# Tuning a nanobody against an ArsR-type helix-turn-helix protein

A binding site that mixes greasy and charged surfaces poses two problems at once. Nonpolar side chains need a close-fitting cover, while charged ones need a polar partner or continued access to water. The target here, an HTH arsR-type domain-containing protein from Pseudomonadota, presented such a site, with leucine, alanine and valine lying near arginine and aspartate on a mostly helical surface.

Target sequence: MLESDVQPLSAGQVEDVAEVFRLLGEPNRLRIVLACLDGAHEVGEIVERLGLSQSLTSHHLRLLRTARILRAERRGRHVAYALDDDHVRDVVANMVAHLTEAHDHHGHSHPPHDGDLDQSEGAER

Starting nanobody: EVQLVESGGGLVQTGDSLRLSCAASGSSSVAVSMAWFRQAPGKQRELVARVDILGFAEYADFAKVRFTISRDTAKQTVYLQMSSLRPEDTAVYYCAVIYGSREYWGQGTQVTVSS

Predicted complex (target, then binder):
Amino acid sequence: MLESDVQPLSAGQVEDVAEVFRLLGEPNRLRIVLACLDGAHEVGEIVERLGLSQSLTSHHLRLLRTARILRAERRGRHVAYALDDDHVRDVVANMVAHLTEAHDHHGHSHPPHDGDLDQSEGAER
Amino acid sequence: EVQLVESGGGLVQTGDSLRLSCAASGSSSVAVSMAWFRQAPGKQRELVARVDILGFAEYADFAKVRFTISRDTAKQTVYLQMSSLRPEDTAVYYCAVIYGSREYWGQGTQVTVSS
Repeated sequence: MLESDVQPLSAGQVEDVAEVFRLLGEPNRLRIVLACLDGAHEVGEIVERLGLSQSLTSHHLRLLRTARILRAERRGRHVAYALDDDHVRDVVANMVAHLTEAHDHHGHSHPPHDGDLDQSEGAER
Repeated sequence: EVQLVESGGGLVQTGDSLRLSCAASGSSSVAVSMAWFRQAPGKQRELVARVDILGFAEYADFAKVRFTISRDTAKQTVYLQMSSLRPEDTAVYYCAVIYGSREYWGQGTQVTVSS
């Protein structure tokens, strides 16, 4: 009989996982990660799309890169950012799917809504 | 299994508008990218437009002025609004979606623009 080589998470590994969730819990950092789910994007593109300042965006990108949530890719003279691996992509995409499924819990059949909020700008009915 | 259902194609005249729809089902996740491609007889399939999870869109040059892509995340549906149609727009239009790292394609819907 072969012994399993499964090992429990260390306290340090638990802290590393917790740090990933803490970083993703800040809305501007999350928006940056969402913007990079489909591929690599340059800082200027992220700034333009999200309407954040360049310095704030660069600060968040540095944090996300250090935590290995994003990686930097060189594109000639420019740097682009993408997800470091598929695991973080899957976690974020699954959470978005979960929350969009929750629209049905609030009694609205076609215009999606969050919790107790009425999304009246797109859902006048 | 992921299934894509395209609709809205048909025969129209030059100058008309059409709205294509593509509903994705069979995944518990959200598409990170949804796109429309087209293929005319004897030509390579080409991108028309794509839209990411935040709603940012990219368009081929021929589509930038006349076409609009949009998505409804809760319905897992992508739309292509086509205006000022020309005979050159005649093609089979395909929906493509990405879940995770995997790309899925629809069967296609025919758009025919007569002069």

All structures and outcomes below were computed predictions, and none was checked by experiment. Numbering runs sequentially along each chain and follows no antibody scheme.

In the starting model, the binder's CDR1 and CDR2 loops made most of the interface. Their Val30, Val32, Ile53 and Leu54 covered the target's Leu34, Ala35, Leu37, Ala93, Val96 and Ala97, while binder Asp52, Phe56 and Glu58 gathered around target Arg49. Each step mutated the current lead, the best design up to that point, and was judged against it.

## 1. D52F and F56E

With D52F and F56E in CDR2, the design scored far below the starting nanobody. Binder Asp52 had formed a salt bridge with target Arg49, despite lying near the like-charged target Asp38, and Phe56 had rested against the same arginine. The variant had no reliable pose, suggesting that an acid and a ring could not simply trade places.

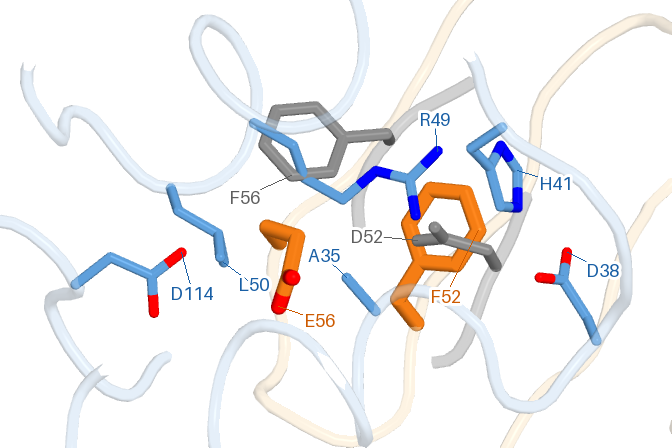
D52F and F56E, with old side chains in gray, new ones in orange and target residues, including Asp38 and Arg49, in blue. Only one of the repeated predictions is pictured each time, with dashes for its possible hydrogen bonds; the text follows the consensus of the predictions, so the two can differ.

## 2. V32P and D52F

Pairing V32P in CDR1 with D52F in CDR2 also scored far below the current lead. Binder Val32 had covered target Leu37, but the variant could not be placed with confidence. Proline restricts the backbone and phenylalanine cannot replace a salt bridge, so either mutation could have been responsible.

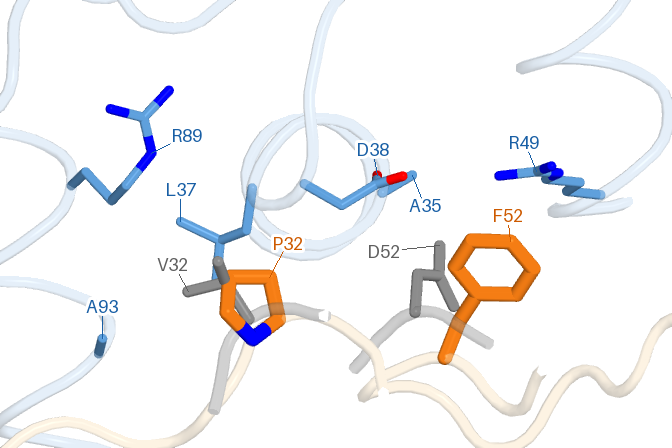
V32P and D52F near target Leu37, Asp38 and Arg49.

## 3. I53Y and F56L

The CDR2 mutations I53Y and F56L left the design scoring far below the current lead. Binder Ile53 had nestled among target Leu34, Leu37 and Val96. A larger, hydroxyl-bearing ring may have suited that nonpolar patch poorly, but no dependable pose emerged, and the aromatic ring beside target Arg49 had been removed too.

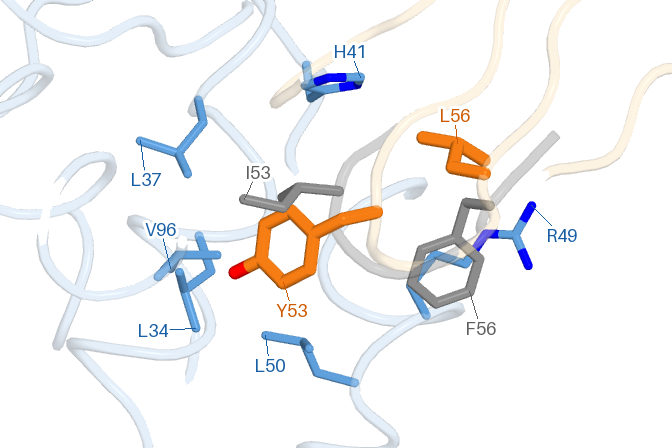
I53Y and F56L with target Leu34, Leu37, Arg49 and Val96.

## 4. I53V and L54T

A variant carrying I53V and L54T, neighbors in CDR2, scored far below the current lead. Binder Leu54 had extended the nonpolar contact of Ile53 across target Leu34 and Ala35. Both replacements were smaller and threonine was more polar, so the patch was perhaps poorly covered, although the pose was too uncertain to tell.

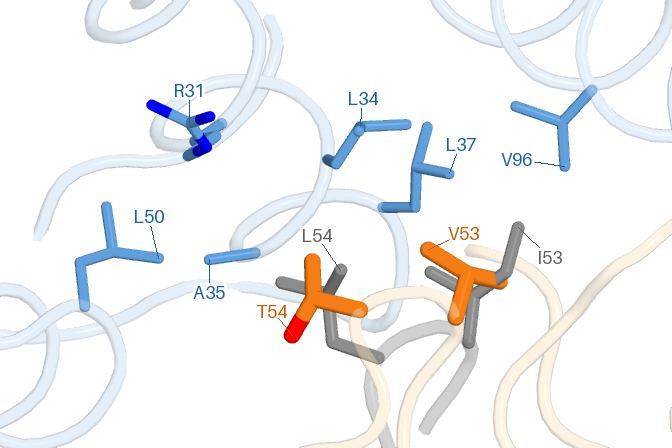
I53V and L54T beside target Leu34, Ala35, Leu37 and Val96.

## 5. S29M and D52F

This step combined S29M in CDR1 with D52F in CDR2 and scored far below the current lead. Methionine lacked the hydroxyl of binder Ser29, which had hydrogen-bonded to target Asn94, and no trustworthy pose was found. All three designs containing D52F had now fared badly, casting suspicion on that mutation without isolating it.

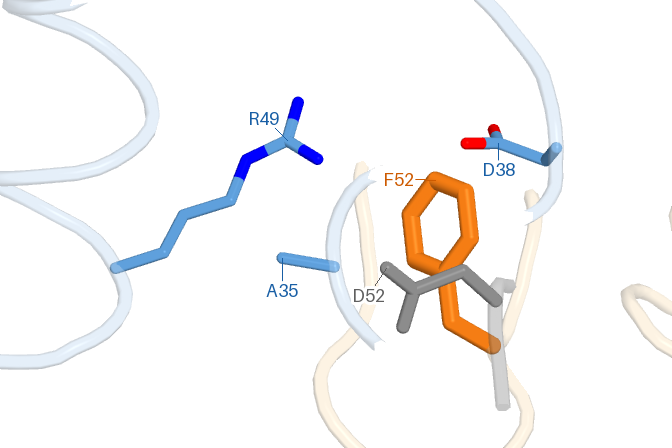
D52F among target Ala35, Asp38 and Arg49.

## 6. F56M and E58D

F56M and E58D, both in CDR2, scored about level with the current lead and were not kept. Binder Met56 lay against target Arg49 as phenylalanine had. Asp58 preserved the salt bridge to that arginine without glutamate's close approach to target Glu45. In this pairing, a flexible nonpolar chain and a shorter acid apparently did much the same job as the originals.

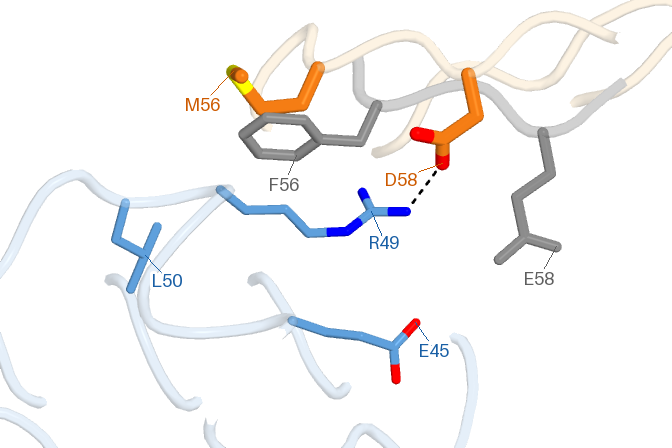
F56M and E58D with target Glu45, Arg49 and Leu50.

## 7. D52G and E58Q

Replacing two CDR2 acids through D52G and E58Q gave a design that scored below the current lead. Both had formed salt bridges with target Arg49. In the shifted pose, binder Gly52 only grazed target Asp38, and Gln58 made no consistent contact. Losing the bridges probably outweighed any relief from nearby negative charges.

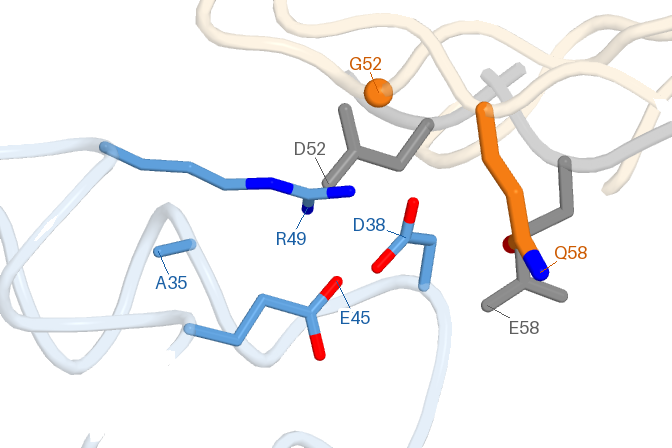
D52G and E58Q near target Asp38, Glu45 and Arg49.

## 8. F56V and S101E

F56V in CDR2, together with S101E in CDR3, scored far below the current lead. Binder Ser101 had brushed target Asp86, so a glutamate there may have been repelled. A short, branched valine might also have fallen short of target Arg49. Without a credible pose, neither explanation could be confirmed.

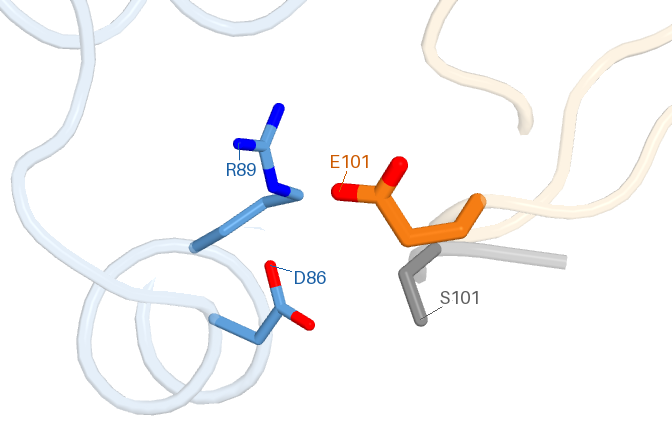
S101E beside target Asp86 and Arg89.

## 9. V30I and V32A

The CDR1 pair V30I and V32A scored above the starting nanobody, and this variant became the current lead. Binder Ile30 covered target Ala93, Val96 and Ala97 as valine had, while Ala32 kept the contact with target Leu37 and added Asp38.

The pose moved, bringing binder Ile98 against target Asp38 and easing the close approach between that acid and binder Asp52. A smaller residue at position 32 may have let the loop settle differently, though the two mutations were not tried separately.

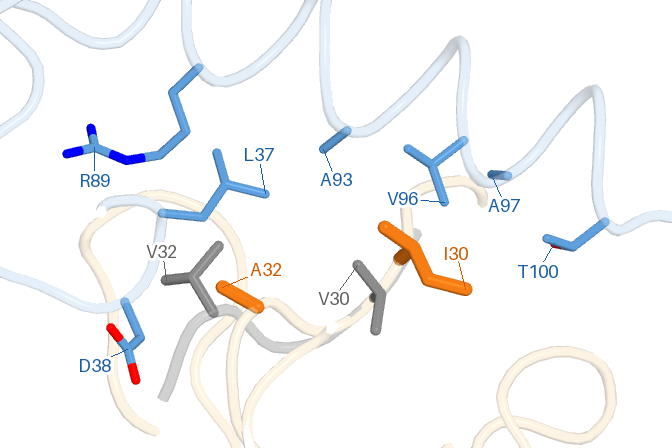
V30I and V32A with target Leu37, Asp38, Ala93, Val96 and Ala97.

## 10. V51L and D52N

Adding V51L and D52N in CDR2 produced a design that scored far below the current lead. In that lead, binder Val51 made no lasting target contact, and Asp52 only skimmed target Ala35, Asp38 and Arg49. Those contacts did not explain why the variant lacked a reliable pose. Lost charge or disturbed packing within the nanobody were both possible.

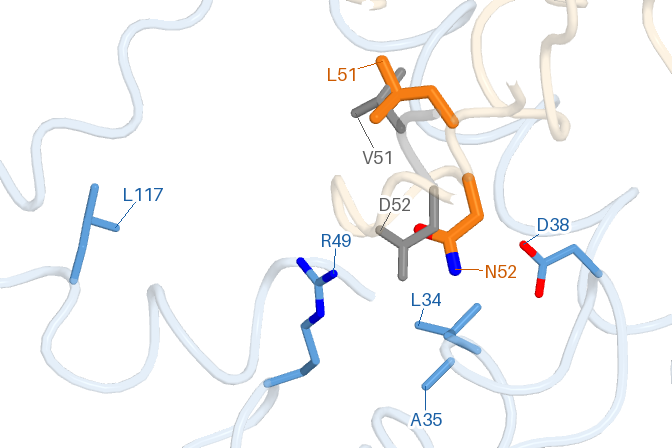
V51L and D52N near target Ala35, Asp38 and Arg49.

## 11. S33Y and F56L

With S33Y in CDR1 and F56L in CDR2, the nanobody scored far below the current lead. Binder Ser33 had sat against target Asp38, where a tyrosine ring may not have fitted. The pose was unresolved, however, and F56L, which altered the partner of target Arg49, had also featured in step 3.

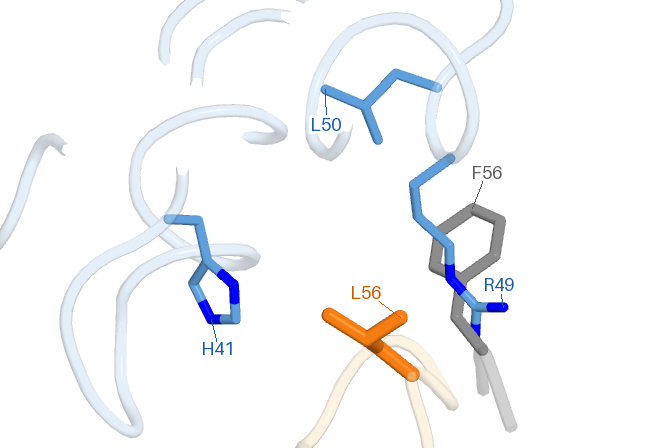
F56L beside target His41, Arg49 and Leu50.

## 12. I30V and S33D

I30V and S33D, both in CDR1, scored far below the current lead. The variant had no convincing pose. Valine at binder position 30 had already fitted against target Ala93, Val96 and Ala97 in the starting design, making S33D the likelier cause, since it introduced a negative charge next to target Asp38.

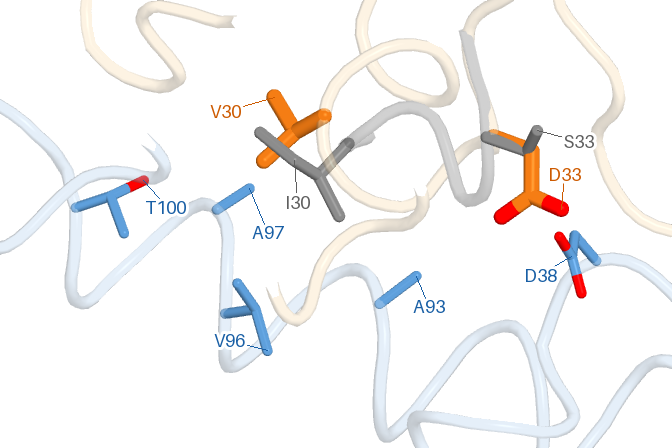
I30V and S33D laid onto the earlier design's pose, with target Asp38, Ala93, Val96 and Ala97.

## 13. L54V and E58Q

The CDR2 combination of L54V and E58Q scored below the current lead. Binder Leu54 had contacted target Arg31, Leu34 and Ala35, whereas Val54 met Leu34 and Leu50. Gln58 kept only a faint contact with target Arg49 in place of a salt bridge.

As the pose changed, binder Phe56 reached target Glu48 and binder Ile53 lost target Val96. Poorer cover of the nonpolar patch, the missing charge, or both could have accounted for the decline.

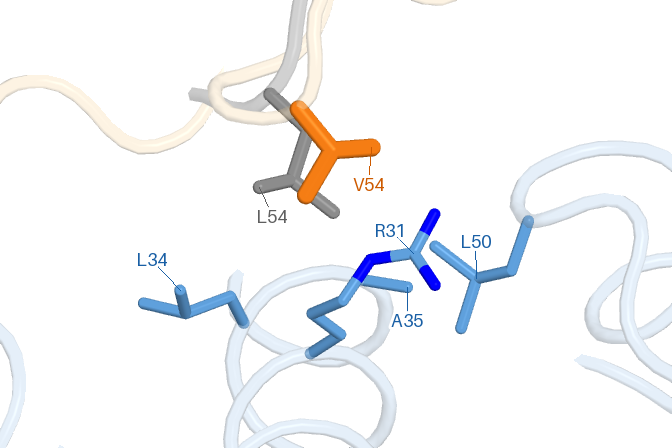
L54V among target Arg31, Leu34, Ala35 and Leu50.

## 14. S28T and Y99M

A design with S28T in CDR1 and Y99M in CDR3 scored above the current lead and replaced it. Binder Ser28 had lightly touched target Ala97, and Thr28 grazed Asn94 as well. Neither tyrosine nor methionine at position 99 held a steady contact with the target. The pose shifted, but these marginal contacts offered little explanation for the gain.

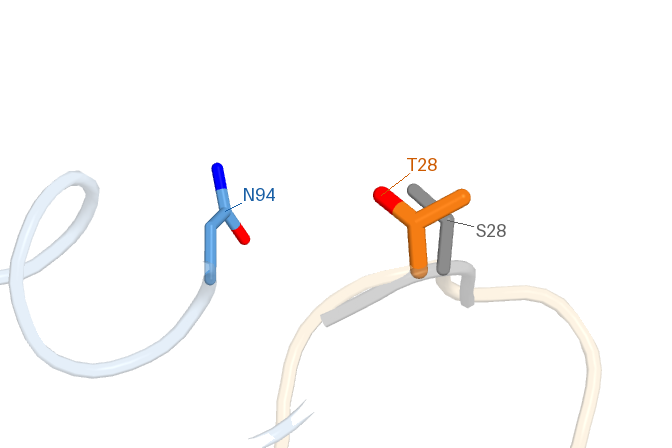
S28T beside target Asn94.

## 15. T28H and I30V

T28H and I30V in CDR1 scored above the current lead, and both were carried forward. Locally, little changed: binder His28 still skimmed target Asn94 and Ala97, and Val30 covered the same residues as isoleucine had.

The differences appeared elsewhere as the pose adjusted. Target Asp38 lost its packing with binder Ile98 but gained a hydrogen bond to Ser33 and a backbone-to-backbone hydrogen bond to Gly100. Binder Met99 now lay against target Arg89. The benefit may therefore have been indirect, arising from how the whole nanobody sat.

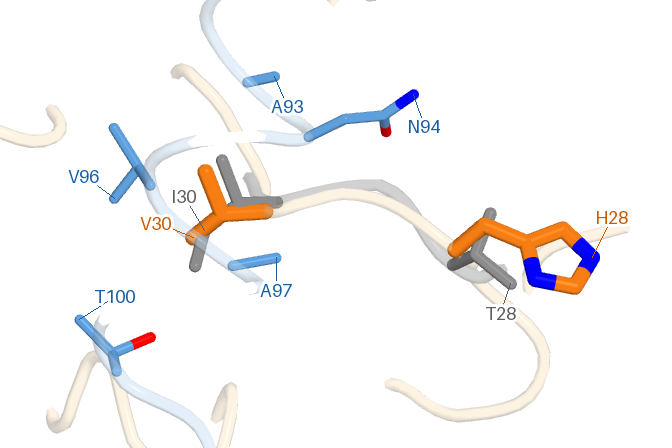
T28H and I30V with target Ala93, Asn94, Val96 and Ala97.

## 16. F56L and E58K

After the CDR2 mutations F56L and E58K, the design scored far below the current lead. Binder Leu56 still met target Arg49, and position 58 had no stable contact before or after.

The losses were in CDR3, where Met99 and Arg102 no longer packed against target Arg89 and Asp86, respectively, and Gly100 lost its hydrogen bond to target Asp38. Changing the shape and charge of CDR2 may have unsettled the wider interface, though the local contacts did not show how.

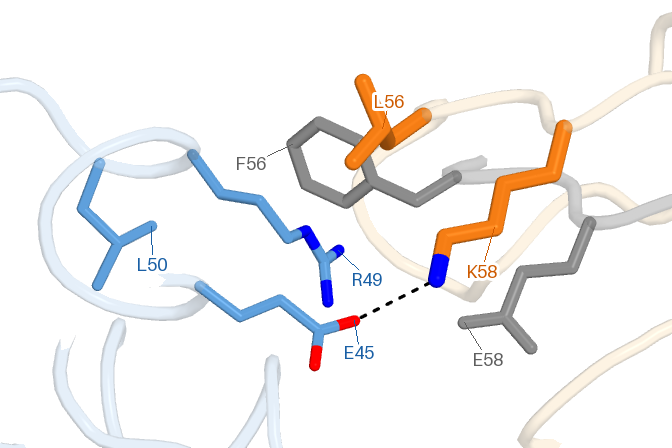
F56L and E58K near target Glu45, Arg49 and Leu50.

## 17. I98F and R102K

Two CDR3 mutations, I98F and R102K, together scored far below the current lead. Binder Arg102 had rested on target Asp86 and formed salt bridges with Asp86 and Asp90, despite the nearby target Arg89. Lys102 held no steady contact, perhaps because its single amino group could not span two acids as a guanidinium can.

Binder Phe98 pressed on target Asp38, which isoleucine had only brushed, and may have crowded it. Also lost were the binder's Ser33 hydrogen bond, its Val30 contact with target Ala97 and its Met99 contact with target Arg89.

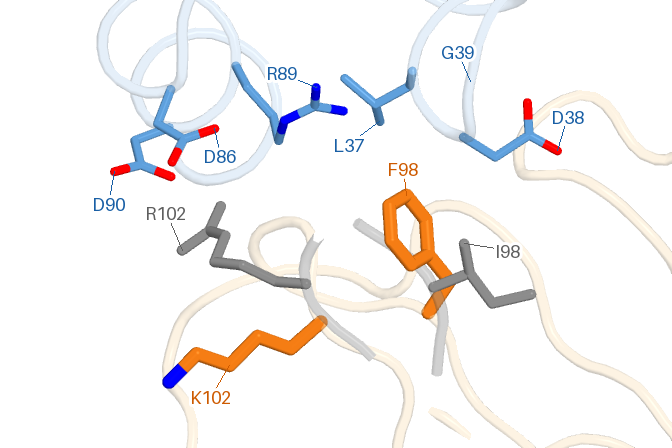
I98F and R102K with target Asp38, Asp86, Arg89 and Asp90.

## 18. V30I and G100E

V30I in CDR1 plus G100E in CDR3 scored far below the current lead. Binder Ile30 kept target Val96 and Ala97 but lost Ala93. Glu100 merely grazed target Arg89, and glycine's backbone hydrogen bond to target Asp38 was gone, along with the binder's Ser33 hydrogen bond and the packing of Met99 and Arg102.

New contacts did not compensate: binder Leu54 met target Arg31, Ile98 met target Asp38, and Ser101 hydrogen-bonded to target Arg89. Because earlier leads had accommodated Ile30, losing glycine's compact, flexible backbone seemed the more likely cause.

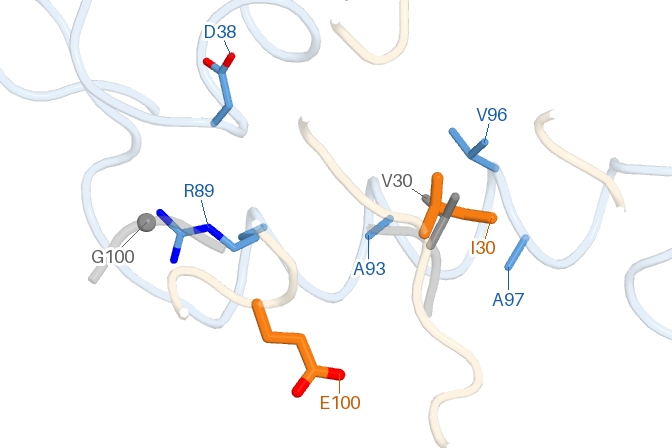
V30I and G100E with target Asp38, Arg89, Ala93, Val96 and Ala97.

## The final design

The best design came from step 15. It differed from the start by S28H, V32A and Y99M, scored far above it, and had a confidently predicted interface.

Final sequence: EVQLVESGGGLVQTGDSLRLSCAASGSHSVAASMAWFRQAPGKQRELVARVDILGFAEYADFAKVRFTISRDTAKQTVYLQMSSLRPEDTAVYYCAVIMGSREYWGQGTQVTVSS

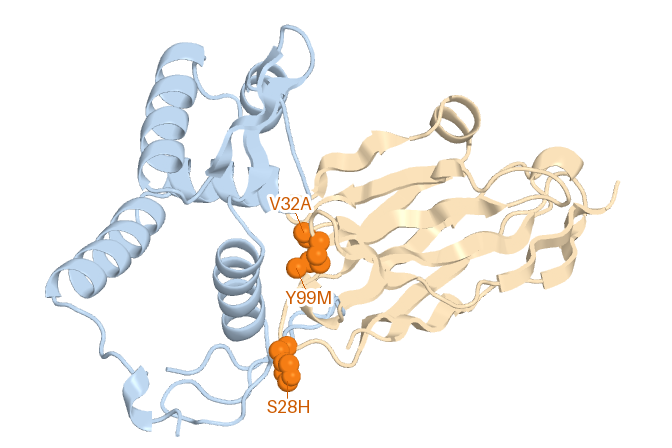
The whole final complex, with the target in pale blue, the binder in pale orange and side chains that differ from the start as orange spheres.

## What this target wants from a binder

The predictions favored an aliphatic core, with binder Val30 on target Ala93, Val96 and Ala97, and binder Ile53 and Leu54 over target Leu34, Ala35, Leu37 and Val96. Around target Asp38 they favored small residues: Ala32 for packing, and Ser33 and Gly100 for hydrogen bonds. Binder Ser29 supplied a hydrogen bond to target Asn94, while the role of His28 remained unclear.

At the charged edges, the favored design met target Arg49 with an acid at position 52 and phenylalanine at 56, where methionine was also tolerated alongside E58D. Binder Met99 lay against target Arg89, and Arg102 bridged target Asp86 and Asp90.

The predictions disfavored designs that removed Asp52, resized Ile53, shortened Leu54, or put leucine, valine or glutamate at 56. The same held for proline at 32, bulk or negative charge at 33, loss of the acid at 58, and replacement of Gly100 or Arg102. Since every mutation came with a partner, these cautions were inferred from pairs, and any gain in affinity remained a prediction.